The target is the bacillithiol system redox-active protein YtxJ, from Bacteria.
Target sequence: MVHSCKTLADFEQLQQNSYHKPVFLFKHSSICPVSSRAWQEFKQFLSANPTYEYWRVLAVEDRALSRQIAEICGVTHQSPQVILFHQGQAIWHQSHLYITSEALLQAVQSLIPSTR
Starting binder, a 69-residue minibinder: QLDGRFQEFHDVMKARLDAALANGDEAGIEFVIRAFDAIENALLQLDPDADNDVLFRTMMETYQRVKQQ

Predicted starting complex, target first:
Amino acid sequence: MVHSCKTLADFEQLQQNSYHKPVFLFKHSSICPVSSRAWQEFKQFLSANPTYEYWRVLAVEDRALSRQIAEICGVTHQSPQVILFHQGQAIWHQSHLYITSEALLQAVQSLIPSTR
Amino acid sequence: QLDGRFQEFHDVMKARLDAALANGDEAGIEFVIRAFDAIENALLQLDPDADNDVLFRTMMETYQRVKQQ
């Protein structure tokens, strides 16, 4: 299930949720074919990893909010873009054709420190 | 609410991107990425309440400008 981020309160909620589990936010552009391809990668990852939390914000339709998110979390706006939140903070992001299932997996695995 | 004109343009450009990826056409891939980055930057500058005609015109004008570069 992908939650819609339509308001600043929604964004604050996803930040709060990131204290309990990793939260991915996908900045999606419905007009951009690069975003359409990245969106399919994201959904495949979600299907394989359903226990994380997933959100989507629409970069064109909700562009004022998308700009606010970039300012709040300190990640320059791009679309498509995925941001990984942990403990209320953006700790990883990736854009364009670099958004792959493997990149998403590596990002979330980095939250589990390796002792070896 | 975006209308069907946006979907038509998206589908055309997706076919172009898919062909570039299939052919290993790095310049074609980069063009599509650069064009939509410019388009989205231009749309970001518009009034949040701009209607679809303004959005579509801005998108196509920006696309034509990038294409001529």
Everything that follows, structures and outcomes alike, is computed rather than measured: these are in silico predictions of binding, resting on a model's own score for the interface.

The first variant carries p.Phe36Tyr and p.Ala50Asp. By the score it is far inferior to the starting design, so neither substitution is kept; only a variant that beats the working design replaces it. Residue 36 sits on the binder's second helix, and Tyr36 still covers the target's Ile31, Cys32 and Pro33, just as Phe36 does. Ala50, in a loop, lightly touches the target's Arg63, and Asp50 loses even that. Elsewhere, Leu2 lets go of the target's Glu61, His10 loses its hydrogen bond to Ser36, and Met13 leaves Pro33. The contacts don't tell us which substitution is responsible.

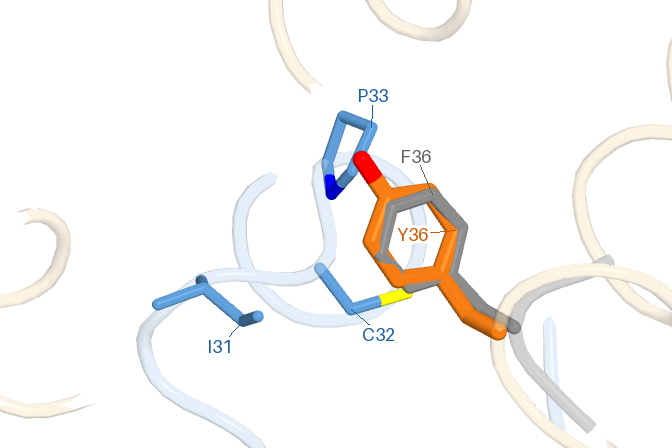
Close-up of p.Phe36Tyr, with the old side chain in gray, the new one in orange and the target's Ile31, Cys32 and Pro33 in blue. These views use one predicted model apiece and draw its polar contacts as dashes; the discussion ignores those that don't recur across predictions.

Next come p.Leu46Ile and p.Ala50Ser, tried on the same starting design. The pair is computed to be neutral, and the working design stays as it is. Both positions lie in the loop after helix 2, near the target's Arg63. The backbone of Ile46 now hydrogen-bonds to Arg63, but the backbone of Pro48 gives up its own bond to that same arginine. Ser50 touches Arg63 as lightly as Ala50 does. The likely reading is an even trade: one backbone bond for another.

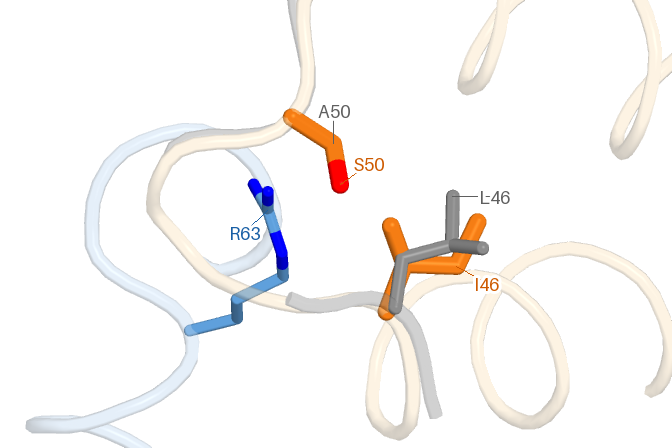
Close-up of p.Leu46Ile and p.Ala50Ser beside the target's Arg63.

Now p.Leu46Ser with p.Ala50Asp. This variant is computed to be strongly unfavorable, and it is set aside. Around the target's Arg63 things look busier: the backbone of Ser46 bonds to it, Pro48 touches it, and the binder's Asp51 forms a salt bridge with it. Meanwhile Asp50 has no lasting contact, and helix 1 loses ground, with His10 off the target's Ile31 and Met13 off Pro33. Leu2 also leaves Glu61. Perhaps the added charge pairing doesn't repay the lost nonpolar contact. Asp50 has now appeared in two poor pairs, which is suggestive but not proof.

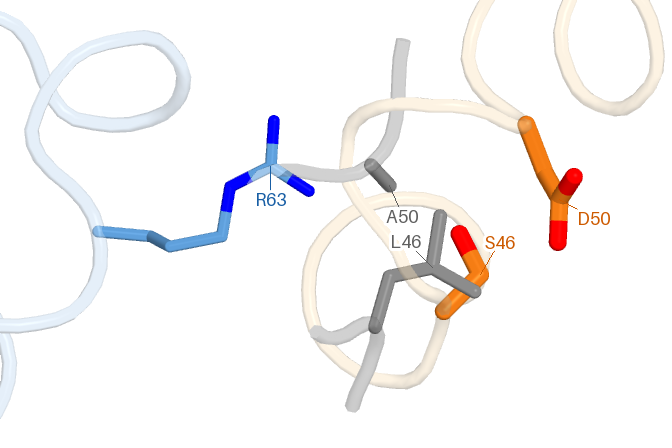
Close-up of p.Leu46Ser and p.Ala50Asp beside the target's Arg63.

The next variant has p.Leu21Met and p.Ala50Glu. By the score it is level with the working design, which stands. Residue 21 is near the end of helix 1, where Leu21 rests on the target's Arg37, and Met21 does the same. That makes sense, since both side chains are nonpolar and similar in size. Glu50 keeps the light touch on the target's Arg63. So a negative charge at position 50 is not enough, by itself, to explain the trouble seen with Asp50.

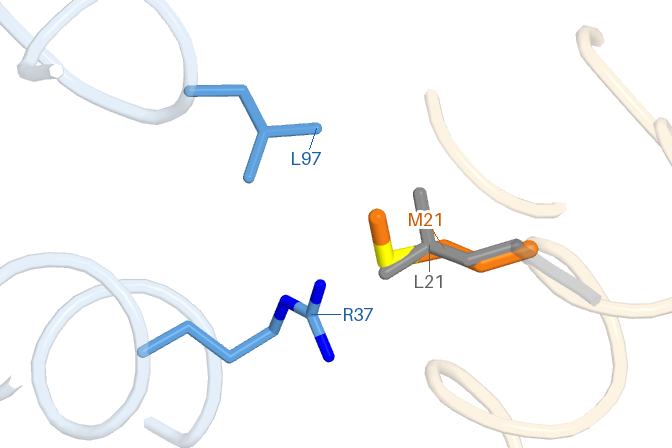
Close-up of p.Leu21Met, with the target's Arg37 and Leu97.

Here is p.Leu17Phe together with p.Leu44Asp. The pair is computed to be favorable, and both substitutions are carried forward. On helix 1, Leu17 touches the target's Pro33, Val34 and Arg37; Phe17 keeps the first two and exchanges Arg37 for Leu97. On helix 2, Leu44 lies against the target's Arg63, whereas Asp44 forms a salt bridge with Arg67. The binder's Asp18 loses its salt bridge to Arg37, while Ile33 gains contact with Val34. A negative side chain plausibly suits the positive Arg67, but the two substitutions arrive together and share the credit.

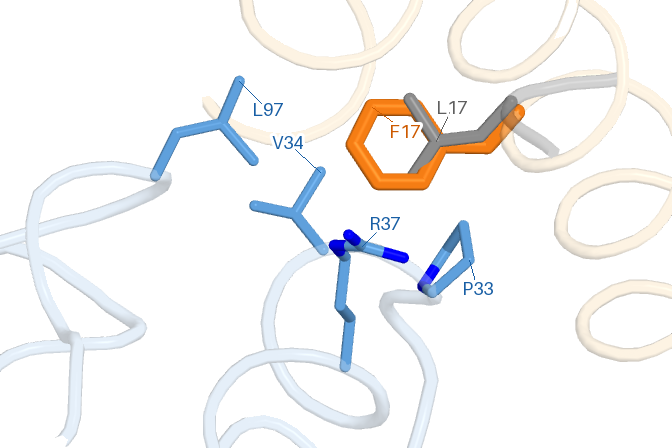
Close-up of p.Leu17Phe, with the target's Pro33, Val34, Arg37 and Leu97.

On this new working design we try p.Val32Gln and p.Glu40Phe. The score hardly moves, and neither is adopted. Both are helix 2 positions. Gln32 grazes the target's Pro33, where Val32 grazes Pro33 and Val34. Glu40 hydrogen-bonds to the target's Ser29 and Ser79; Phe40 gives up both bonds and lies against Ala59, His77, Gln78 and Ser79 instead. Phe17 also loses Leu97, and Ile33 loses Val34 and His96. It looks as though broad aromatic contact at position 40 roughly pays for the missing polar bonds.

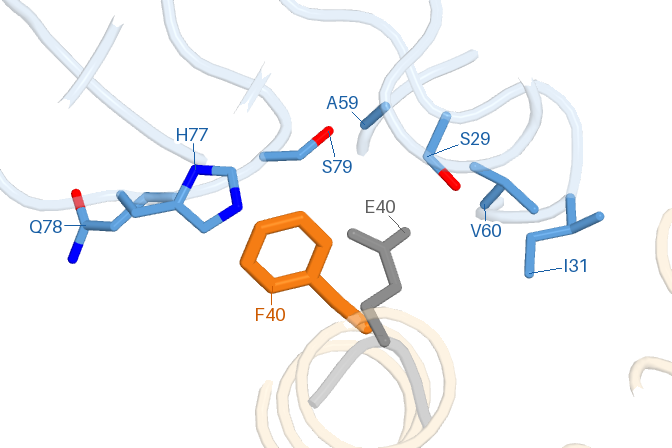
Close-up of p.Glu40Phe, with the target's Ser29, Ile31, Ala59, Val60, His77, Gln78 and Ser79.

The next pair is p.Val32Asp and p.Leu43Arg. It is far inferior by the score, and the working design holds. Leu43, on helix 2, touches the target's Val60, and its backbone hydrogen-bonds to Arg63. Arg43 keeps both contacts on paper. Asp32, however, loses the light touch on Pro33 and Val34, Leu2 leaves Glu61, and Glu40 loses its bond to Ser29. One plausible cause is that Arg43 sets a positive charge close to the positive Arg63, though Asp32 may be just as much to blame.

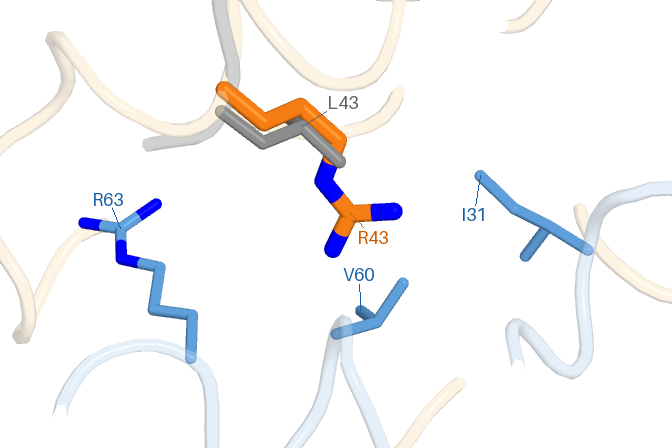
Close-up of p.Leu43Arg, with the target's Ile31, Val60 and Arg63.

We stay at position 43 for p.Asp37Tyr with p.Leu43Trp. This one is computed to be strongly unfavorable, and it is dropped. Asp37, on helix 2, hydrogen-bonds to the target's His96; Tyr37 only brushes against it. Trp43 touches Ile31 as well as Val60, yet the backbone bond from residue 43 to Arg63 disappears. Ile33 also comes away from Val34 and His96. The loss of polar bonds probably outweighs the extra aromatic surface, but the pair can't be split.

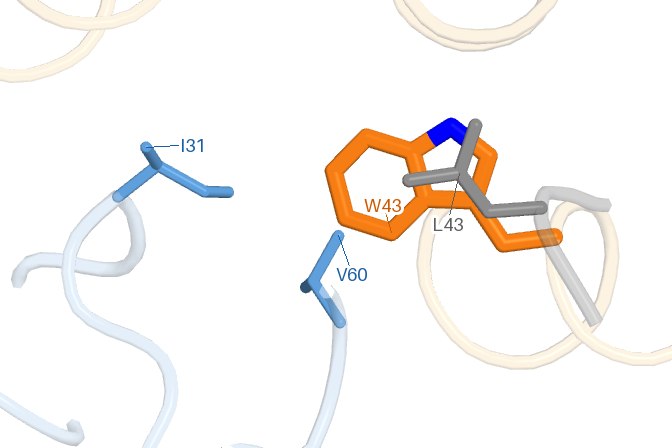
Close-up of p.Leu43Trp, with the target's Ile31 and Val60.

Next, p.Phe17Ile and p.Asp44Gln revisit both positions of the current working design. The variant is inferior by the score, and Phe17 and Asp44 remain. Ile17 holds on to the target's Pro33 but not to Val34 or Leu97. Gln44 is well occupied: its side chain hydrogen-bonds to His77 and to the backbone of Ala59, and its own backbone bonds to Arg67. What it can't do is form the salt bridge to Arg67, because it is uncharged. That may be part of the cost, alongside the smaller contact at position 17.

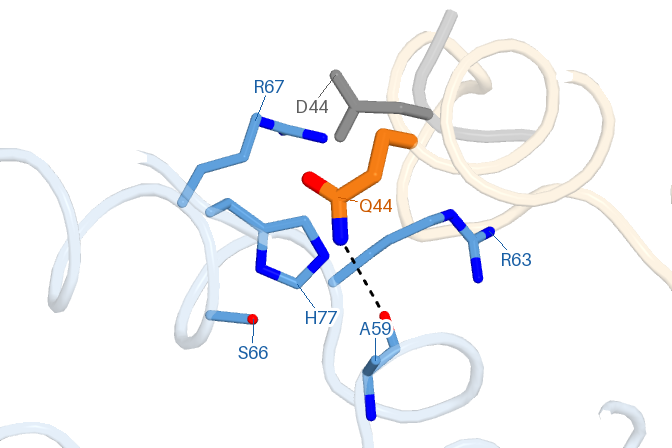
Close-up of p.Asp44Gln, with the target's Ala59, Arg63, Ser66, Arg67 and His77.

Now p.Glu30Gln and p.Glu40His. The pair is superior by the score, and both substitutions join the working design. Residue 30, on helix 2, has no lasting contact with the target before or after. At position 40, His40 keeps the hydrogen bond to the target's Ser29, gives up the one to Ser79, and lies against Ser29, Cys32 and Ser79. The binder's Asn41 also gains a hydrogen bond to Arg67. Histidine can offer polarity and a flat aromatic ring at once, which may suit this mixed patch. The contacts point to position 40, but no variant tests it alone.

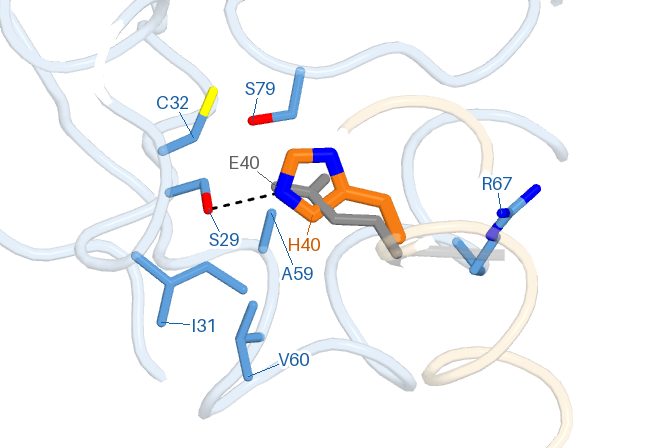
Close-up of p.Glu40His, with the target's Ser29, Ile31, Cys32, Ala59, Val60, Arg67 and Ser79.

On the updated design, the next variant brings p.Phe17Gly and p.Pro48Gly. It is computed to be unfavorable, and it goes no further. Phe17 now covers the target's Pro33, Val34, Arg37 and Leu97; Gly17 reaches none of them. In the loop, the backbone of Pro48 bonds to Arg63, while Gly48 keeps only a faint touch. Asp37 loses its hydrogen bond to His96 too. Glycine has no side chain with which to cover a nonpolar patch, and that is probably a large part of the loss.

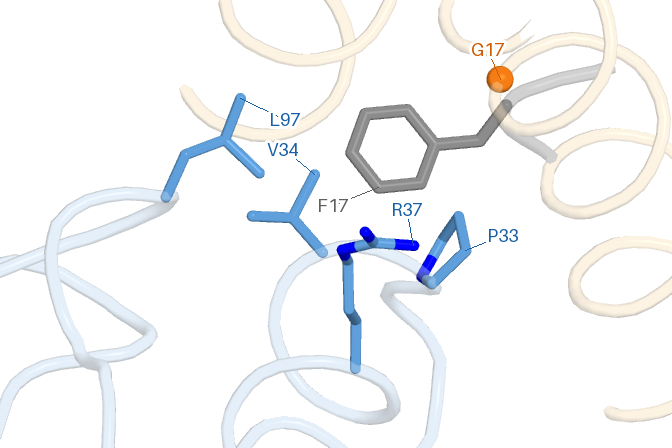
Close-up of p.Phe17Gly, with the target's Pro33, Val34, Arg37 and Leu97.

Next, p.Phe36Trp and p.Leu46Phe. The result is a tie with the working design, which is retained. Trp36 keeps contact with the target's Ile31, Cys32 and Pro33, and its side chain adds a hydrogen bond to the backbone of Ile31. The backbone of Phe46 bonds to Arg63 just as that of Pro48 stops doing so. Met13 leaves Pro33, and Asn41 loses Arg67. A second large aromatic side chain seems at home at position 36, with the gains and losses about balanced.

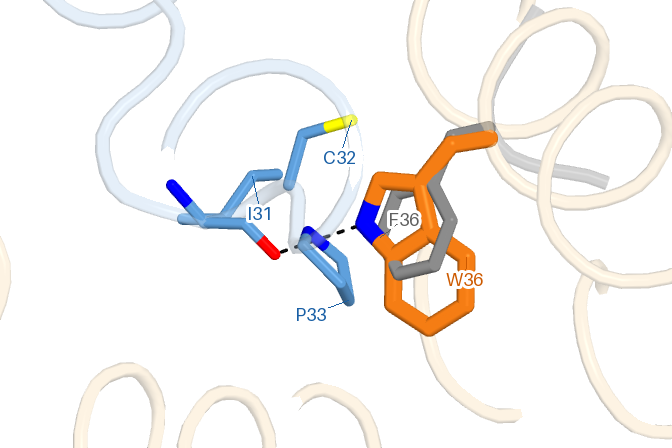
Close-up of p.Phe36Trp, with the target's Ile31, Cys32 and Pro33.

Consider p.His10Phe with p.His40Thr. The variant is far inferior by the score, and both histidines stay. On helix 1, His10 touches the target's Ile31, Cys32 and Pro33 and hydrogen-bonds to Ser36. Phe10 still reaches all four residues, but without the hydrogen bond. Thr40 loses the bond to Ser29 and merely skims His77 and Ser79. Phe17 also leaves Leu97, and Asn41 leaves Arg67. Losing polar bonds at both positions is a reasonable explanation, though we can't apportion it.

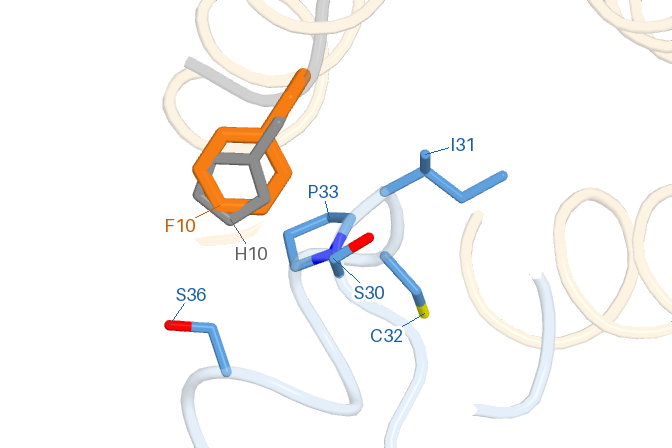
Close-up of p.His10Phe, with the target's Ser30, Ile31, Cys32, Pro33 and Ser36.

The next variant carries p.Leu2Ile and p.Leu55Tyr. It is computed to be strongly unfavorable, and the working design is unchanged. Ile2, in the loop before helix 1, touches the target's Val60 and Glu61 exactly as Leu2 does. Tyr55, on helix 3, even gains contact and a hydrogen bond with Arg63. But Leu43 loses both Val60 and its backbone bond to Arg63, and Asn41 loses Arg67. Possibly the larger Tyr55 claims Arg63 at Leu43's expense; the contacts alone don't settle it.

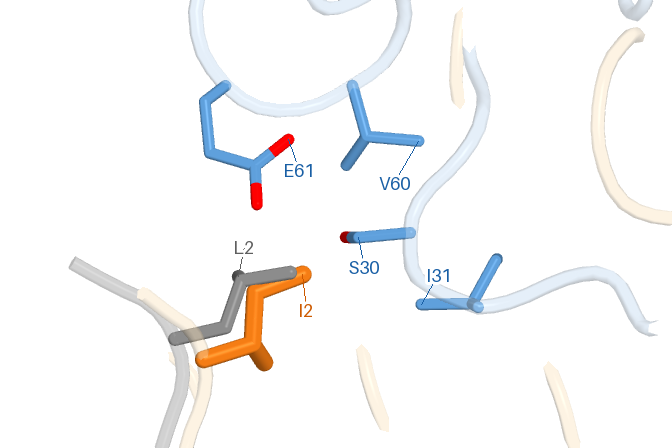
Close-up of p.Leu2Ile, with the target's Ser30, Ile31, Val60 and Glu61.

Then p.Leu2Ser and p.Leu21Pro. By the score this is far inferior, and neither is accepted. Ser2 has no lasting contact with the target, so Val60 and Glu61 lose a partner. Pro21 only skims Arg37, where Leu21 rests firmly. The hydrogen bond from Asp37 to His96 is gone as well. Serine is small and polar, so it is a weak substitute for leucine on a nonpolar contact, but the proline may matter as much or more.

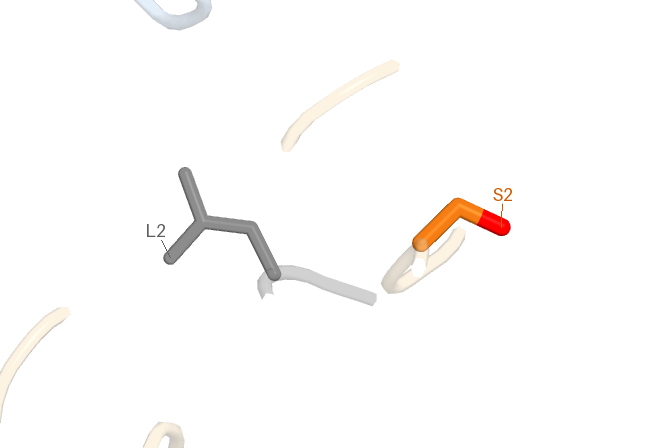
Close-up of p.Leu2Ser, with the old binder laid onto the new pose and no target residue close enough to be drawn.

Next we have p.Gln1Asp and p.Lys14Gly. The score is essentially unchanged, and the working design carries on. Residue 1 touches nothing on the target in either form. On helix 1, Lys14 lies along the target's Pro33; Gly14 scarcely reaches it, and Phe17 loses its contact with Pro33 too. Since removing the whole side chain costs so little, Lys14 probably contributes little to the predicted binding.

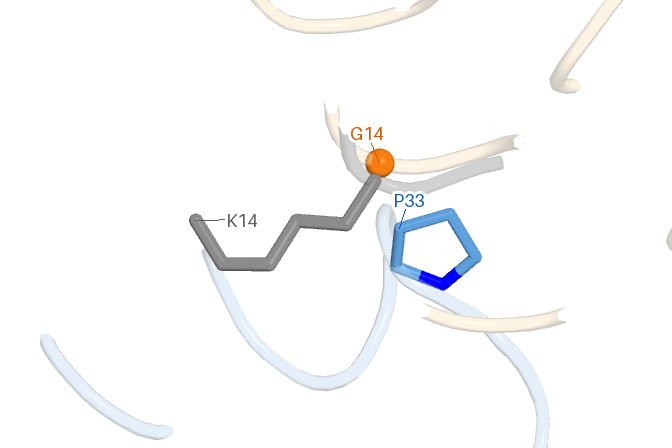
Close-up of p.Lys14Gly, with the target's Pro33.

Position 36 returns with p.Phe36Tyr, now beside p.Asp49Glu. The variant is computed to be on a par with the working design, which is kept. Tyr36 touches the target's Ile31, Cys32 and Pro33, and its side chain hydrogen-bonds to the backbone of Ile31. Glu49 has the same charge as Asp49 and the same slight touch on Arg63. Tyrosine, aromatic like phenylalanine, seems acceptable here. That shifts suspicion for the very first variant toward Asp50, although the surrounding design has changed since.

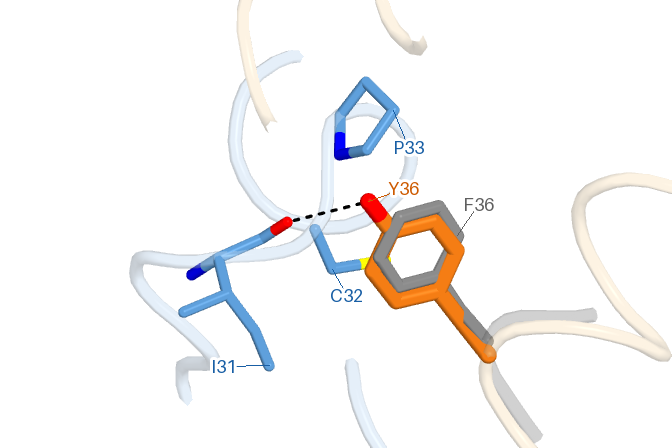
Close-up of p.Phe36Tyr, with the target's Ile31, Cys32 and Pro33.

The next variant takes p.Phe17Leu and p.Arg57Asp. It comes out even by the score, and Phe17 stays in place. Leu17 keeps the target's Pro33 and Val34 but loses Arg37 and Leu97. Residue 57, on helix 3, has no lasting contact as either arginine or aspartate. Both Phe17 and Leu17 are sizeable nonpolar side chains, and perhaps that is enough. This also tempers any credit we might give Phe17 for the earlier gain.

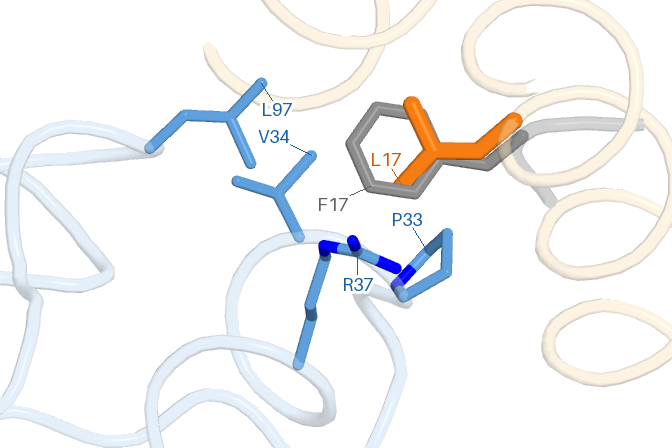
Close-up of p.Phe17Leu, with the target's Pro33, Val34, Arg37 and Leu97.

Now p.Leu2Asn and p.Asp44Trp. The pair is computed to be unfavorable, and the working design is left alone. Asn2 loses the target's Val60 and Glu61 altogether. Trp44 spreads over Ser66, Arg67 and His77, and its backbone bonds to Arg67, but the salt bridge is gone. Phe36 leaves Ile31, and Asn41 leaves Arg67. Uncharged tryptophan can't replace the charge pairing of Asp44, which may explain part of the loss; polar Asn2 may explain the rest.

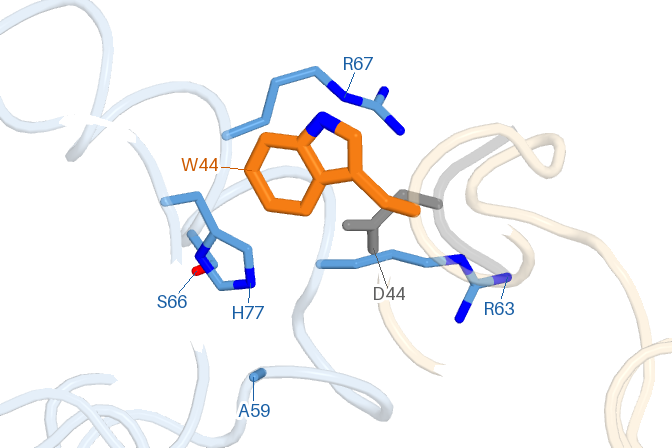
Close-up of p.Asp44Trp, with the target's Ala59, Arg63, Ser66, Arg67 and His77.

That leaves the working design as the best overall: the starting sequence plus p.Leu17Phe, p.Glu30Gln, p.Glu40His and p.Leu44Asp. By the score it is far superior to the start, and its interface is predicted with confidence.
Final binder: QLDGRFQEFHDVMKARFDAALANGDEAGIQFVIRAFDAIHNALDQLDPDADNDVLFRTMMETYQRVKQQ

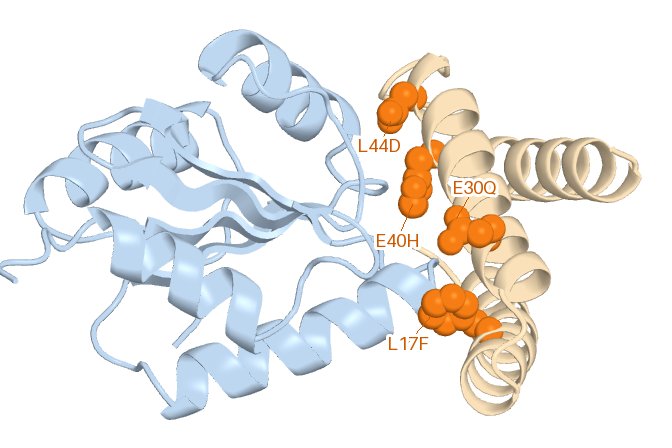
The whole final complex, with the target in pale blue, the binder in pale orange and the side chains that differ from the start as orange spheres.

So what does this target want from a binder? The predictions favor a nonpolar core over the target's Ile31, Cys32, Pro33 and Val34. Position 36 wants an aromatic side chain, and Phe, Tyr and Trp all serve. Position 17 wants a sizeable nonpolar one: Phe and Leu score alike, while Ile and Gly appear only in losing pairs. His10 adds a polar bond to Ser36 at the edge of this core.

Around the target's two arginines, the predictions favor Asp44, whose negative charge meets Arg67; uncharged Gln and Trp both come in losing pairs. Leu43 is best left alone, since Arg and Trp there both accompany large losses. At position 40, facing Ser29 and Ser79, His is the favored choice, Phe matches the original Glu, and Thr belongs to a poor pair. Asp37, bonded to His96, also looks worth keeping.

Leu2 deserves caution: Ile, Ser and Asn all sit in losing pairs, though never alone. Asp50 is best avoided, while Ala, Ser and Glu pass there. Position 21 accepts Leu or Met, but Pro comes with a large loss. Positions 14 and 46 look forgiving. Most of these substitutions were tried in pairs, so treat each lesson as a lean in the predictions, not a verdict on real binding.